The target was a bacterial iron complex transport system ATP-binding protein.

Target sequence: MLHAEHITCGYGGKPVVRDLSFSAHRGQILCILGANGCGKTTLLRAVAGLLPSTGSIRAAGLDLRTAPRRQVAQTVAFLSQMSNLYFSYTVYQTVEMGRYAHRSSGFLGGASAGDGEMVRACLEQTGLWELRNQPITALSGGQLQRVFLARVFAQDPKIILLDEPTNHLDLKYQIELMEQLRRWVSQGERCVVGVLHDVNLALNYADQLLLMQDGQALCQTAADNLNPALLDQIYDLDVRGYMRRALQRWE

Starting nanobody, numbered sequentially along the chain: EVQLVESGGGVVQPGRSLRLSCAASGFTFSRFSMHWVRQAPGKGLEWIGNIADDGTTYYNPSLKSLVTISRDDSTNTLYLQMNSLRAEDTAIYYCARPLYDYPLPDPFIAYWGKGTLVTVSS

This is the structural model for those sequences.
């Protein structure tokens, strides 16, 4: 589980997130909602230890603000939207990179025992085993995002942080990604915290919602207890009305 | 503004060694993993290796015995040591930085240097 208390962070001394507290529970997906520019990605980076912050961030007994970055990488994994590829790694090699957080640093350092078995299991779990020798540059966008999900699984974290990982994917791949995260989070002491580009995707998959406005938490609530007026407030739009009109097309 | 400036290239004889440098500015160098990449004439980009923020190195298996990547966080400088140079090592050599200060190797590159040409020729 993850506990963030009184988080303030930003860039160049200018706070973007101000005195924000939240918690993420074992076995659950927490989605962060808010208008663009309200601090969602900045908060994720602070939680990941990638941006200096004040306050307290603890995860699985680890202080994420002060722990060695290798220990953070063993606890927290980051899955973001895809960007341009420049290199032709194989699928196997890309997923194997997730194991680097667990490599021994001693004289006999190198691959951990069982890394090959872990990489294979992650490739099988994501349906990529038969593609393991293909260069990632030959894959569709959906297949490629699946490779990066498998790399995250190979990292074997307690917490997966999502930074719009479904952006620019077809609906099928967005749903598949979220279904795999749902299955992953249901196993053991795991949680998912993230930002999704699509509000409906978040509402479908989240157990908890953190609603952000102007760098602060408006509230944290169970997704099935969401007051829809809060969505209208944080997006400054009749979100419910828009979605009900869109849904009529499926009836 | 992120800037990466490579230096140390030039014409060298086969069998010799060469060390390239990359001066970094505009970001907190010590927080980022860094890459070396090269492009031989008429070829695509070839990844040489990466060095993590903690100094751990990862190499292209085909080049592993021929190169050493190091960093000096006190001078914001990335290094590439190349040994036993061959004609096929003739290339433009780039240093590169990923988008995020992620502690593991990342195939996504956001910033490139201008490159330094190494020509291996007798």

All structures and effects of sequence changes were computed predictions, not measurements.

## Candidate 1: Pro103 to Gln

Pro103, in the binder's CDR3 loop, rested against the target's Arg69. The binder bearing Gln here was predicted to underperform its parent, the starting design. It could not be placed confidently on the target, so its contacts were unknown. Proline restricts the backbone, and losing that restraint may have loosened the loop.

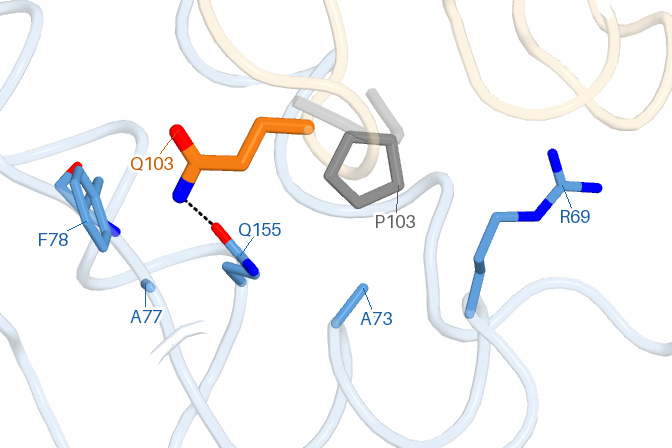
Pro103 to Gln near target Arg69, Ala73 and Phe78, with the old side chain gray, the new one orange and target residues blue. The close-ups each come from a single predicted structure, whose polar contacts are dashed; the description keeps to bonds found in a majority of the models.

## Candidate 2: Leu104 to His

Leu104 in CDR3 packed against target Tyr100, Ala101 and Gln155. Replacing it with His seemed to hurt predicted binding. No reliable binding arrangement emerged, but a polar imidazole was plausibly a poor substitute for a hydrocarbon on this fairly nonpolar patch.

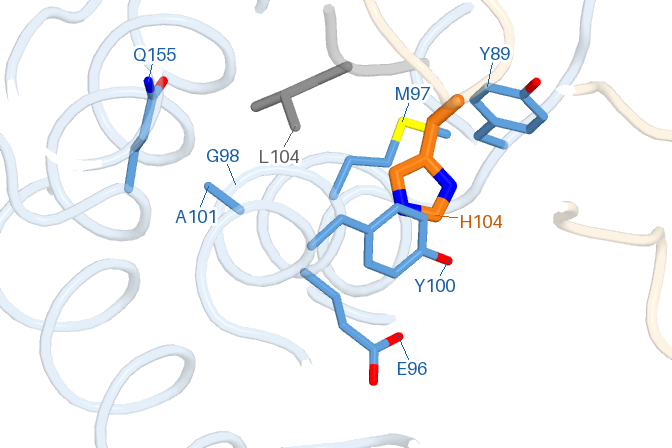
Leu104 to His, overlaid on the parent's pose, near target Met97, Tyr100, Ala101 and Gln155.

## Candidate 3: Arg31 to His

Arg31 in CDR1 sat close to another positive charge, the target's Arg69. Carrying His instead, the binder fell short of the parent in modelled binding. Its placement was uncertain, leaving the loss unexplained. Easing an apparent repulsion was not enough, perhaps because arginine also offered reach and hydrogen-bond donors.

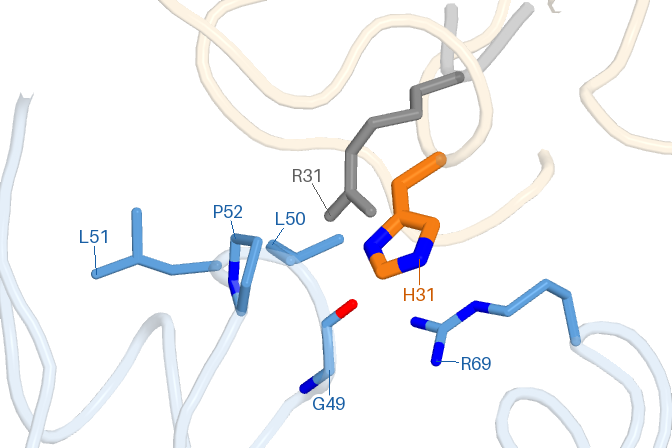
Arg31 to His near target Gly49, Leu50 and Arg69.

## Candidate 4: Asp54 to Thr

Asp54 in CDR2 formed a salt bridge with target Arg70. Against the parent, the Thr replacement likely lost on predicted binding. The modelled complex was too uncertain to read, though the simplest inference was that neutral threonine could not replace the charge pairing.

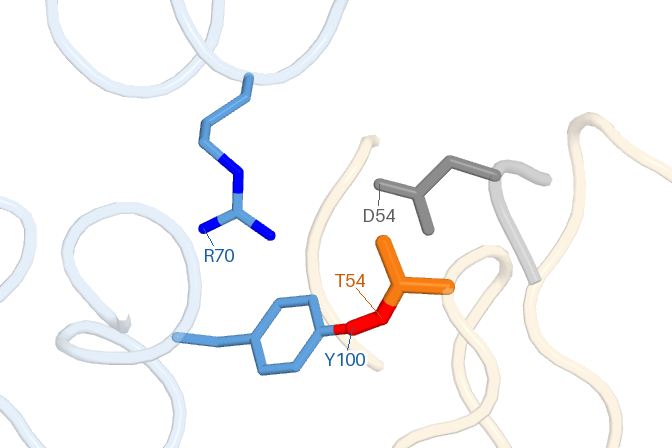
Asp54 to Thr near target Arg70 and Tyr100.

## Candidate 5: Pro103 to Leu

This replacement put Leu where the binder's Pro103 met target Arg69. The resulting binder was computed to underperform the parent. As with Gln, no dependable pose was found. A polar and a nonpolar replacement had both lost, suggesting that proline's shape mattered more than its hydrophobicity.

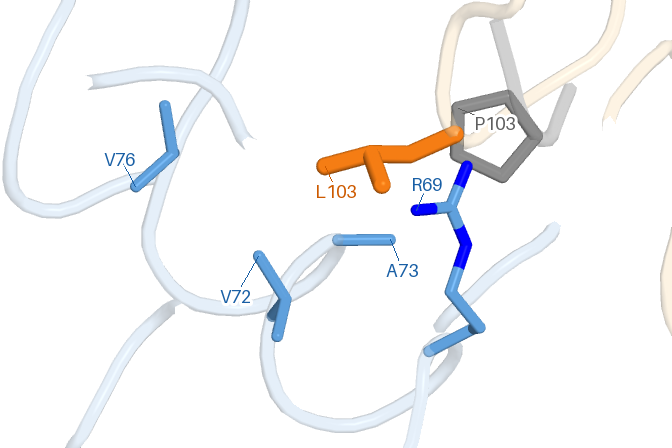
Pro103 to Leu near target Arg69, Val72, Ala73 and Val76.

## Candidate 6: Leu104 to Phe

The binder's Leu104, lying against target Tyr100, Ala101 and Gln155, became Phe. This seemed to help predicted binding, and the candidate became the parent.

Phe104 kept the contacts with target Tyr100 and Ala101 and reached Met97 in place of Gln155. The binder shifted, so that its Asp106 formed a salt bridge with target Arg151, while its Pro103 and Pro107 met target Arg70 and Phe87, respectively. CDR3 gave up packing on target Arg45 and hydrogen bonds to Arg69 and Gln155. The larger nonpolar ring probably filled the patch better, although the rearrangement may also have contributed.

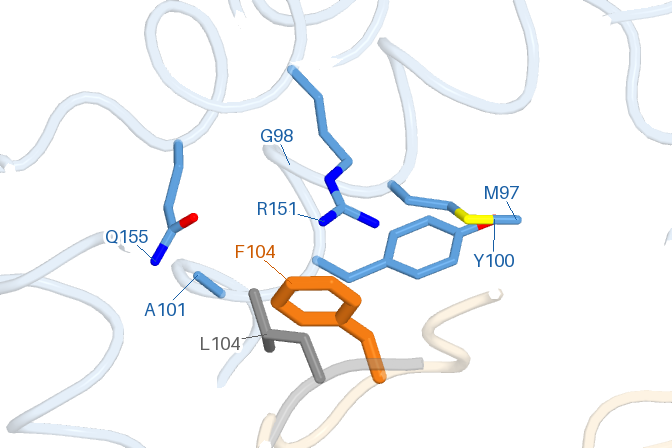
Leu104 to Phe near target Met97, Tyr100, Ala101 and Arg151.

## Candidate 7: Phe108 to Glu

Phe108 in CDR3 lay against target Ser83 and Phe148. With Glu there, the binder trailed the parent in predicted binding. Glu108 only grazed target Ser80, Ser83, Phe148 and Arg151, and the binder shifted, losing packing between its His35 and target Phe87. A nearby arginine apparently could not compensate for the missing aromatic contact.

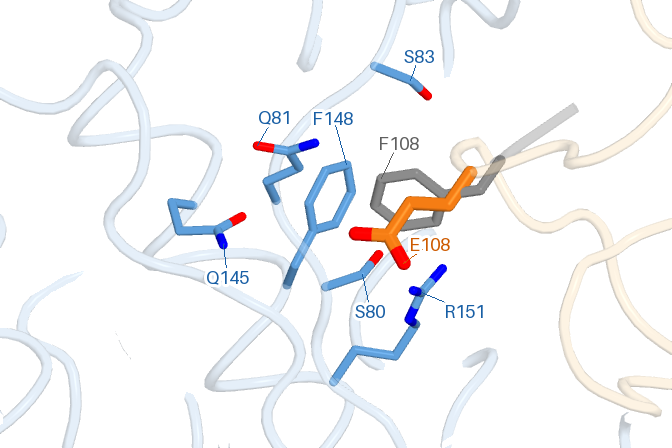
Phe108 to Glu near target Ser80, Ser83, Phe148 and Arg151.

## Candidate 8: Asp106 to Glu

Asp106 in CDR3 paired with target Arg151. Compared with the parent, the Glu replacement likely came out behind on computed binding. The salt bridge survived, but the binder's Phe104 lost target Met97, and its Pro103 moved from target Arg70 to Arg69. Despite some new packing elsewhere, the extra methylene may have pushed the loop out of its preferred fit.

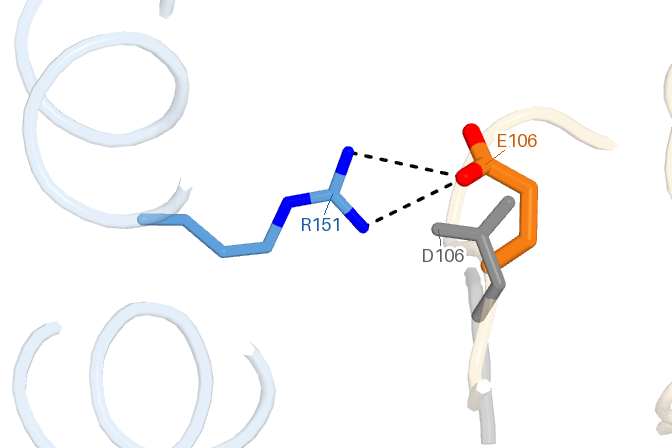
Asp106 to Glu beside target Arg151.

## Candidate 9: Tyr100 to Phe

The binder's own Tyr100, in CDR3, packed against target Leu50 and Phe78 and hydrogen-bonded to Ser80. The binder bearing Phe was predicted to do worse than the parent.

The ring kept both packing partners and added target Ala48, but the bond to Ser80 went with the hydroxyl. Hydrogen bonds from binder Arg31 and Tyr102 to the target backbone also disappeared. The hydroxyl may therefore have helped to position more than its own ring.

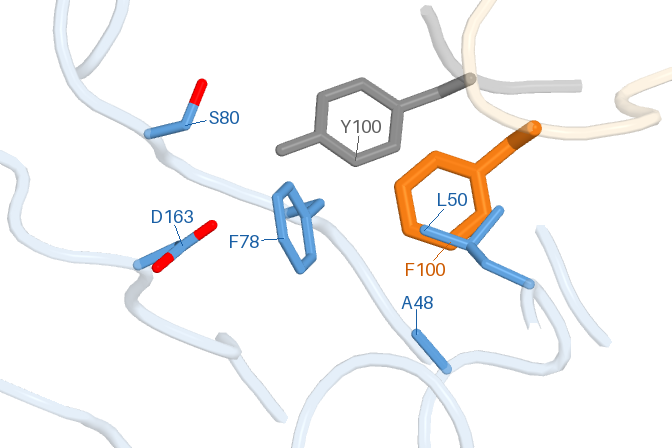
Binder Tyr100 to Phe near target Ala48, Leu50, Phe78 and Ser80.

## Candidate 10: Phe104 to Glu

The binder's Phe104 covered target Met97, Tyr100 and Ala101. Swapping it for Glu appeared to hurt predicted binding severely. No trustworthy pose remained. Burying a carboxylate on a nonpolar surface is costly, which would fit the order seen here: Phe ahead of Leu, with polar His and charged Glu both unfavorable.

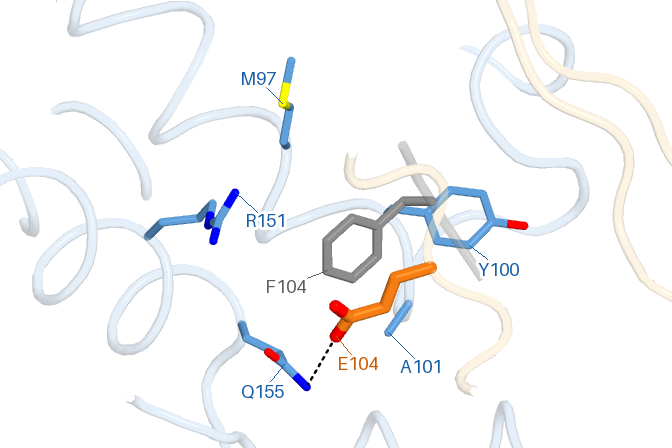
Phe104 to Glu near target Met97, Tyr100 and Ala101.

## Candidate 11: Tyr102 to Arg

Tyr102 in CDR3 hydrogen-bonded to the backbone of target Phe78. The version carrying Arg underperformed the parent in modelled binding. Arg102 lost that bond and merely brushed target Arg69 and Val76, while Arg69 switched its salt bridge from binder Asp101 to Asp53. A flexible cation beside a target arginine was probably a poorer fit than the neutral ring.

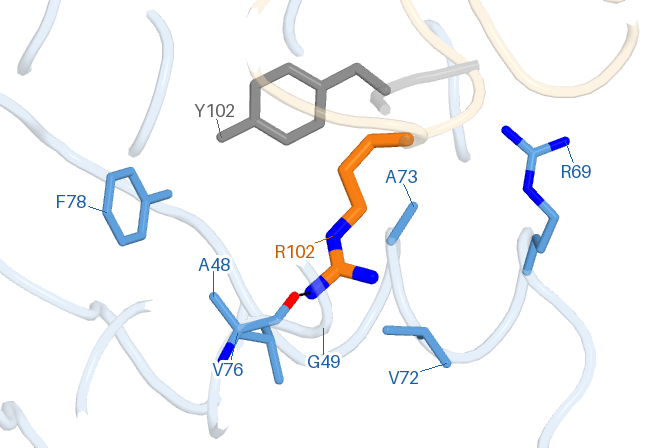
Tyr102 to Arg near target Arg69, Val76 and Phe78.

## Candidate 12: Tyr100 to Asp

Asp replaced the binder's Tyr100, which touched target Leu50, Phe78 and Ser80. Against the parent, this was a likely loss in predicted binding. Asp100 made a salt bridge with target Arg45, but tyrosine's contacts vanished and the binder moved, taking its Phe104 off target Met97. Together with the Phe result, this suggested that the site rewarded both ring and hydroxyl.

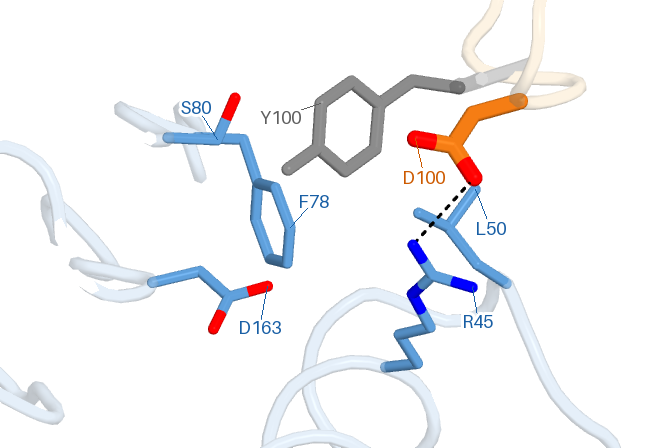
Binder Tyr100 to Asp near target Arg45, Leu50, Phe78 and Ser80.

## Candidate 13: Pro103 to Asn

In the current parent, the binder's Pro103 nestled against target Arg70 and Ala73. The binder bearing Asn was predicted to fall far below the parent. Its position on the target was unresolved. Like Gln and Leu, Asn lacked the ring that probably held this stretch of CDR3 in shape.

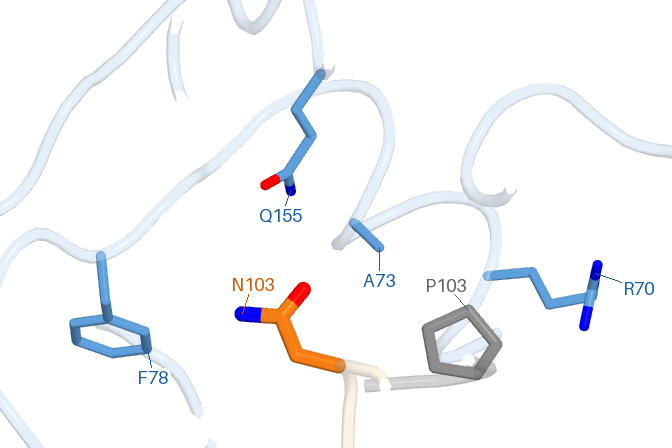
Pro103 to Asn, overlaid on the parent's pose, near target Arg70 and Ala73.

## Candidate 14: Phe108 to Asp

The binder's Phe108, in contact with target Ser83 and Phe148, became Asp. The replacement seemed to weaken computed binding. Asp108 made only glancing contact with target Ser80 and Ser83 and did not reach Phe148. Binder His35 and Tyr58 also came away from target Phe87 and Tyr100, respectively. As with Glu, an acid apparently could not stand in for a broad nonpolar face.

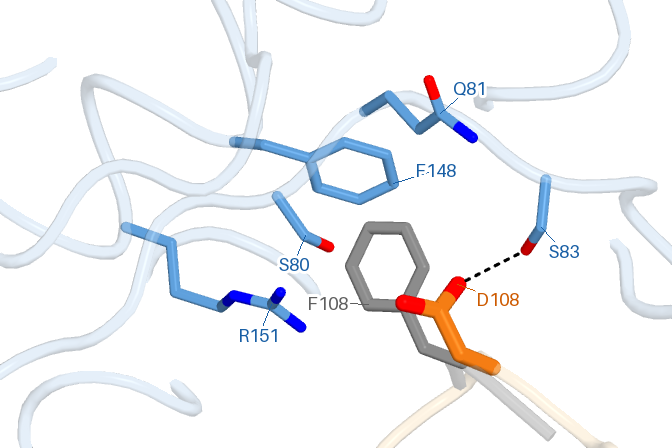
Phe108 to Asp near target Ser80, Ser83 and Phe148.

## Candidate 15: Ile109 to His

Ile109 in CDR3 leaned on target Phe87. Carrying His there, the binder lagged far behind the parent in predicted binding. No convincing complex was obtained. Isoleucine probably helped neighboring framework residues form a hydrophobic cradle for target Phe87, a role that a flat, polar imidazole would fill poorly.

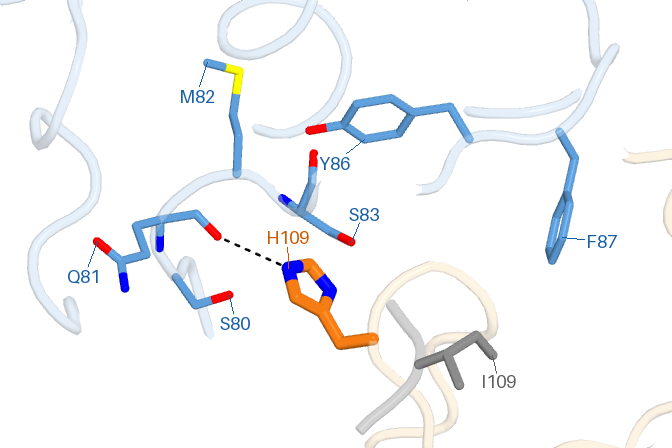
Ile109 to His near target Ser83, Tyr86 and Phe87.

## Candidate 16: Ser33 to Trp

Ser33 in CDR1 had no consistent contact with the target. Against the parent, the Trp replacement likely won on predicted binding by a wide margin, and it was kept.

Trp33 made no consistent target contact either, but the pose changed. Binder Arg31 traded its hydrogen bond to the backbone of target Gly49 for bonds to the backbones of Thr66 and Ala67, and its charge no longer crowded target Arg69. Binder Phe32 now packed on that arginine, while binder His35 left target Phe87. The benefit was presumably indirect, perhaps because the bulky indole reshaped the binder's loops.

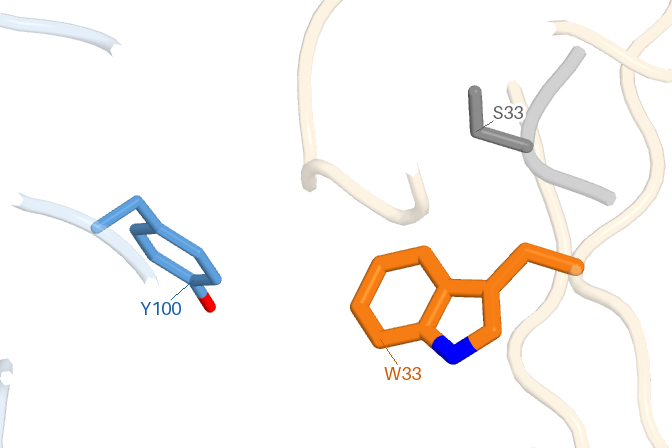
Ser33 to Trp with target Tyr100.

## The resulting design

The best design overall carried Leu104 to Phe and Ser33 to Trp. It was predicted to bind far better than the start, with a confidently modelled interface.

Final sequence: EVQLVESGGGVVQPGRSLRLSCAASGFTFSRFWMHWVRQAPGKGLEWIGNIADDGTTYYNPSLKSLVTISRDDSTNTLYLQMNSLRAEDTAIYYCARPLYDYPFPDPFIAYWGKGTLVTVSS

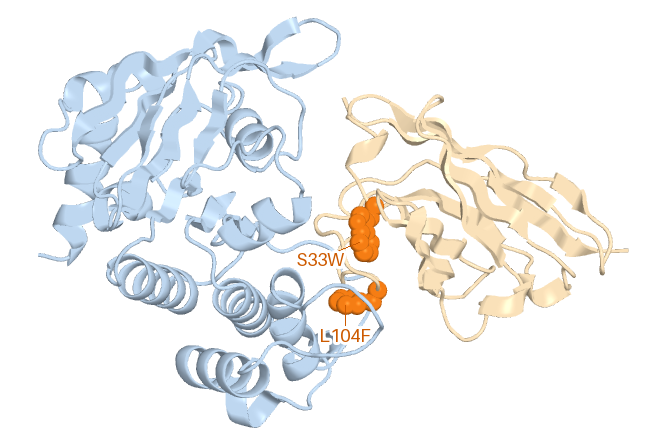
The final complex, with the target pale blue, the binder pale orange and the replaced side chains, Trp33 and Phe104, as orange spheres.

The predictions favored a hydrophobic interface built mainly from CDR3. In the final complex, binder Phe104 met target Met97, binder Phe108 covered target Met82 through Leu85 and Phe148, and binder Ile109 lay on target Tyr86 and Phe87. The binder's Pro107 and framework residues Val37, Leu45, Trp47 and Trp112 added packing, though they were never varied.

Around that core, the preferred binder residues were a rigid Pro103, tyrosines at 100 and 102, a short acid at 106 facing target Arg151, and a bulky Trp33. Arg31 and Asp54 each beat the one alternative tried. The predictions argued against polar or charged replacements at binder positions 104, 108 and 109, against replacing Pro103, and against giving up aromatic packing for a new salt bridge.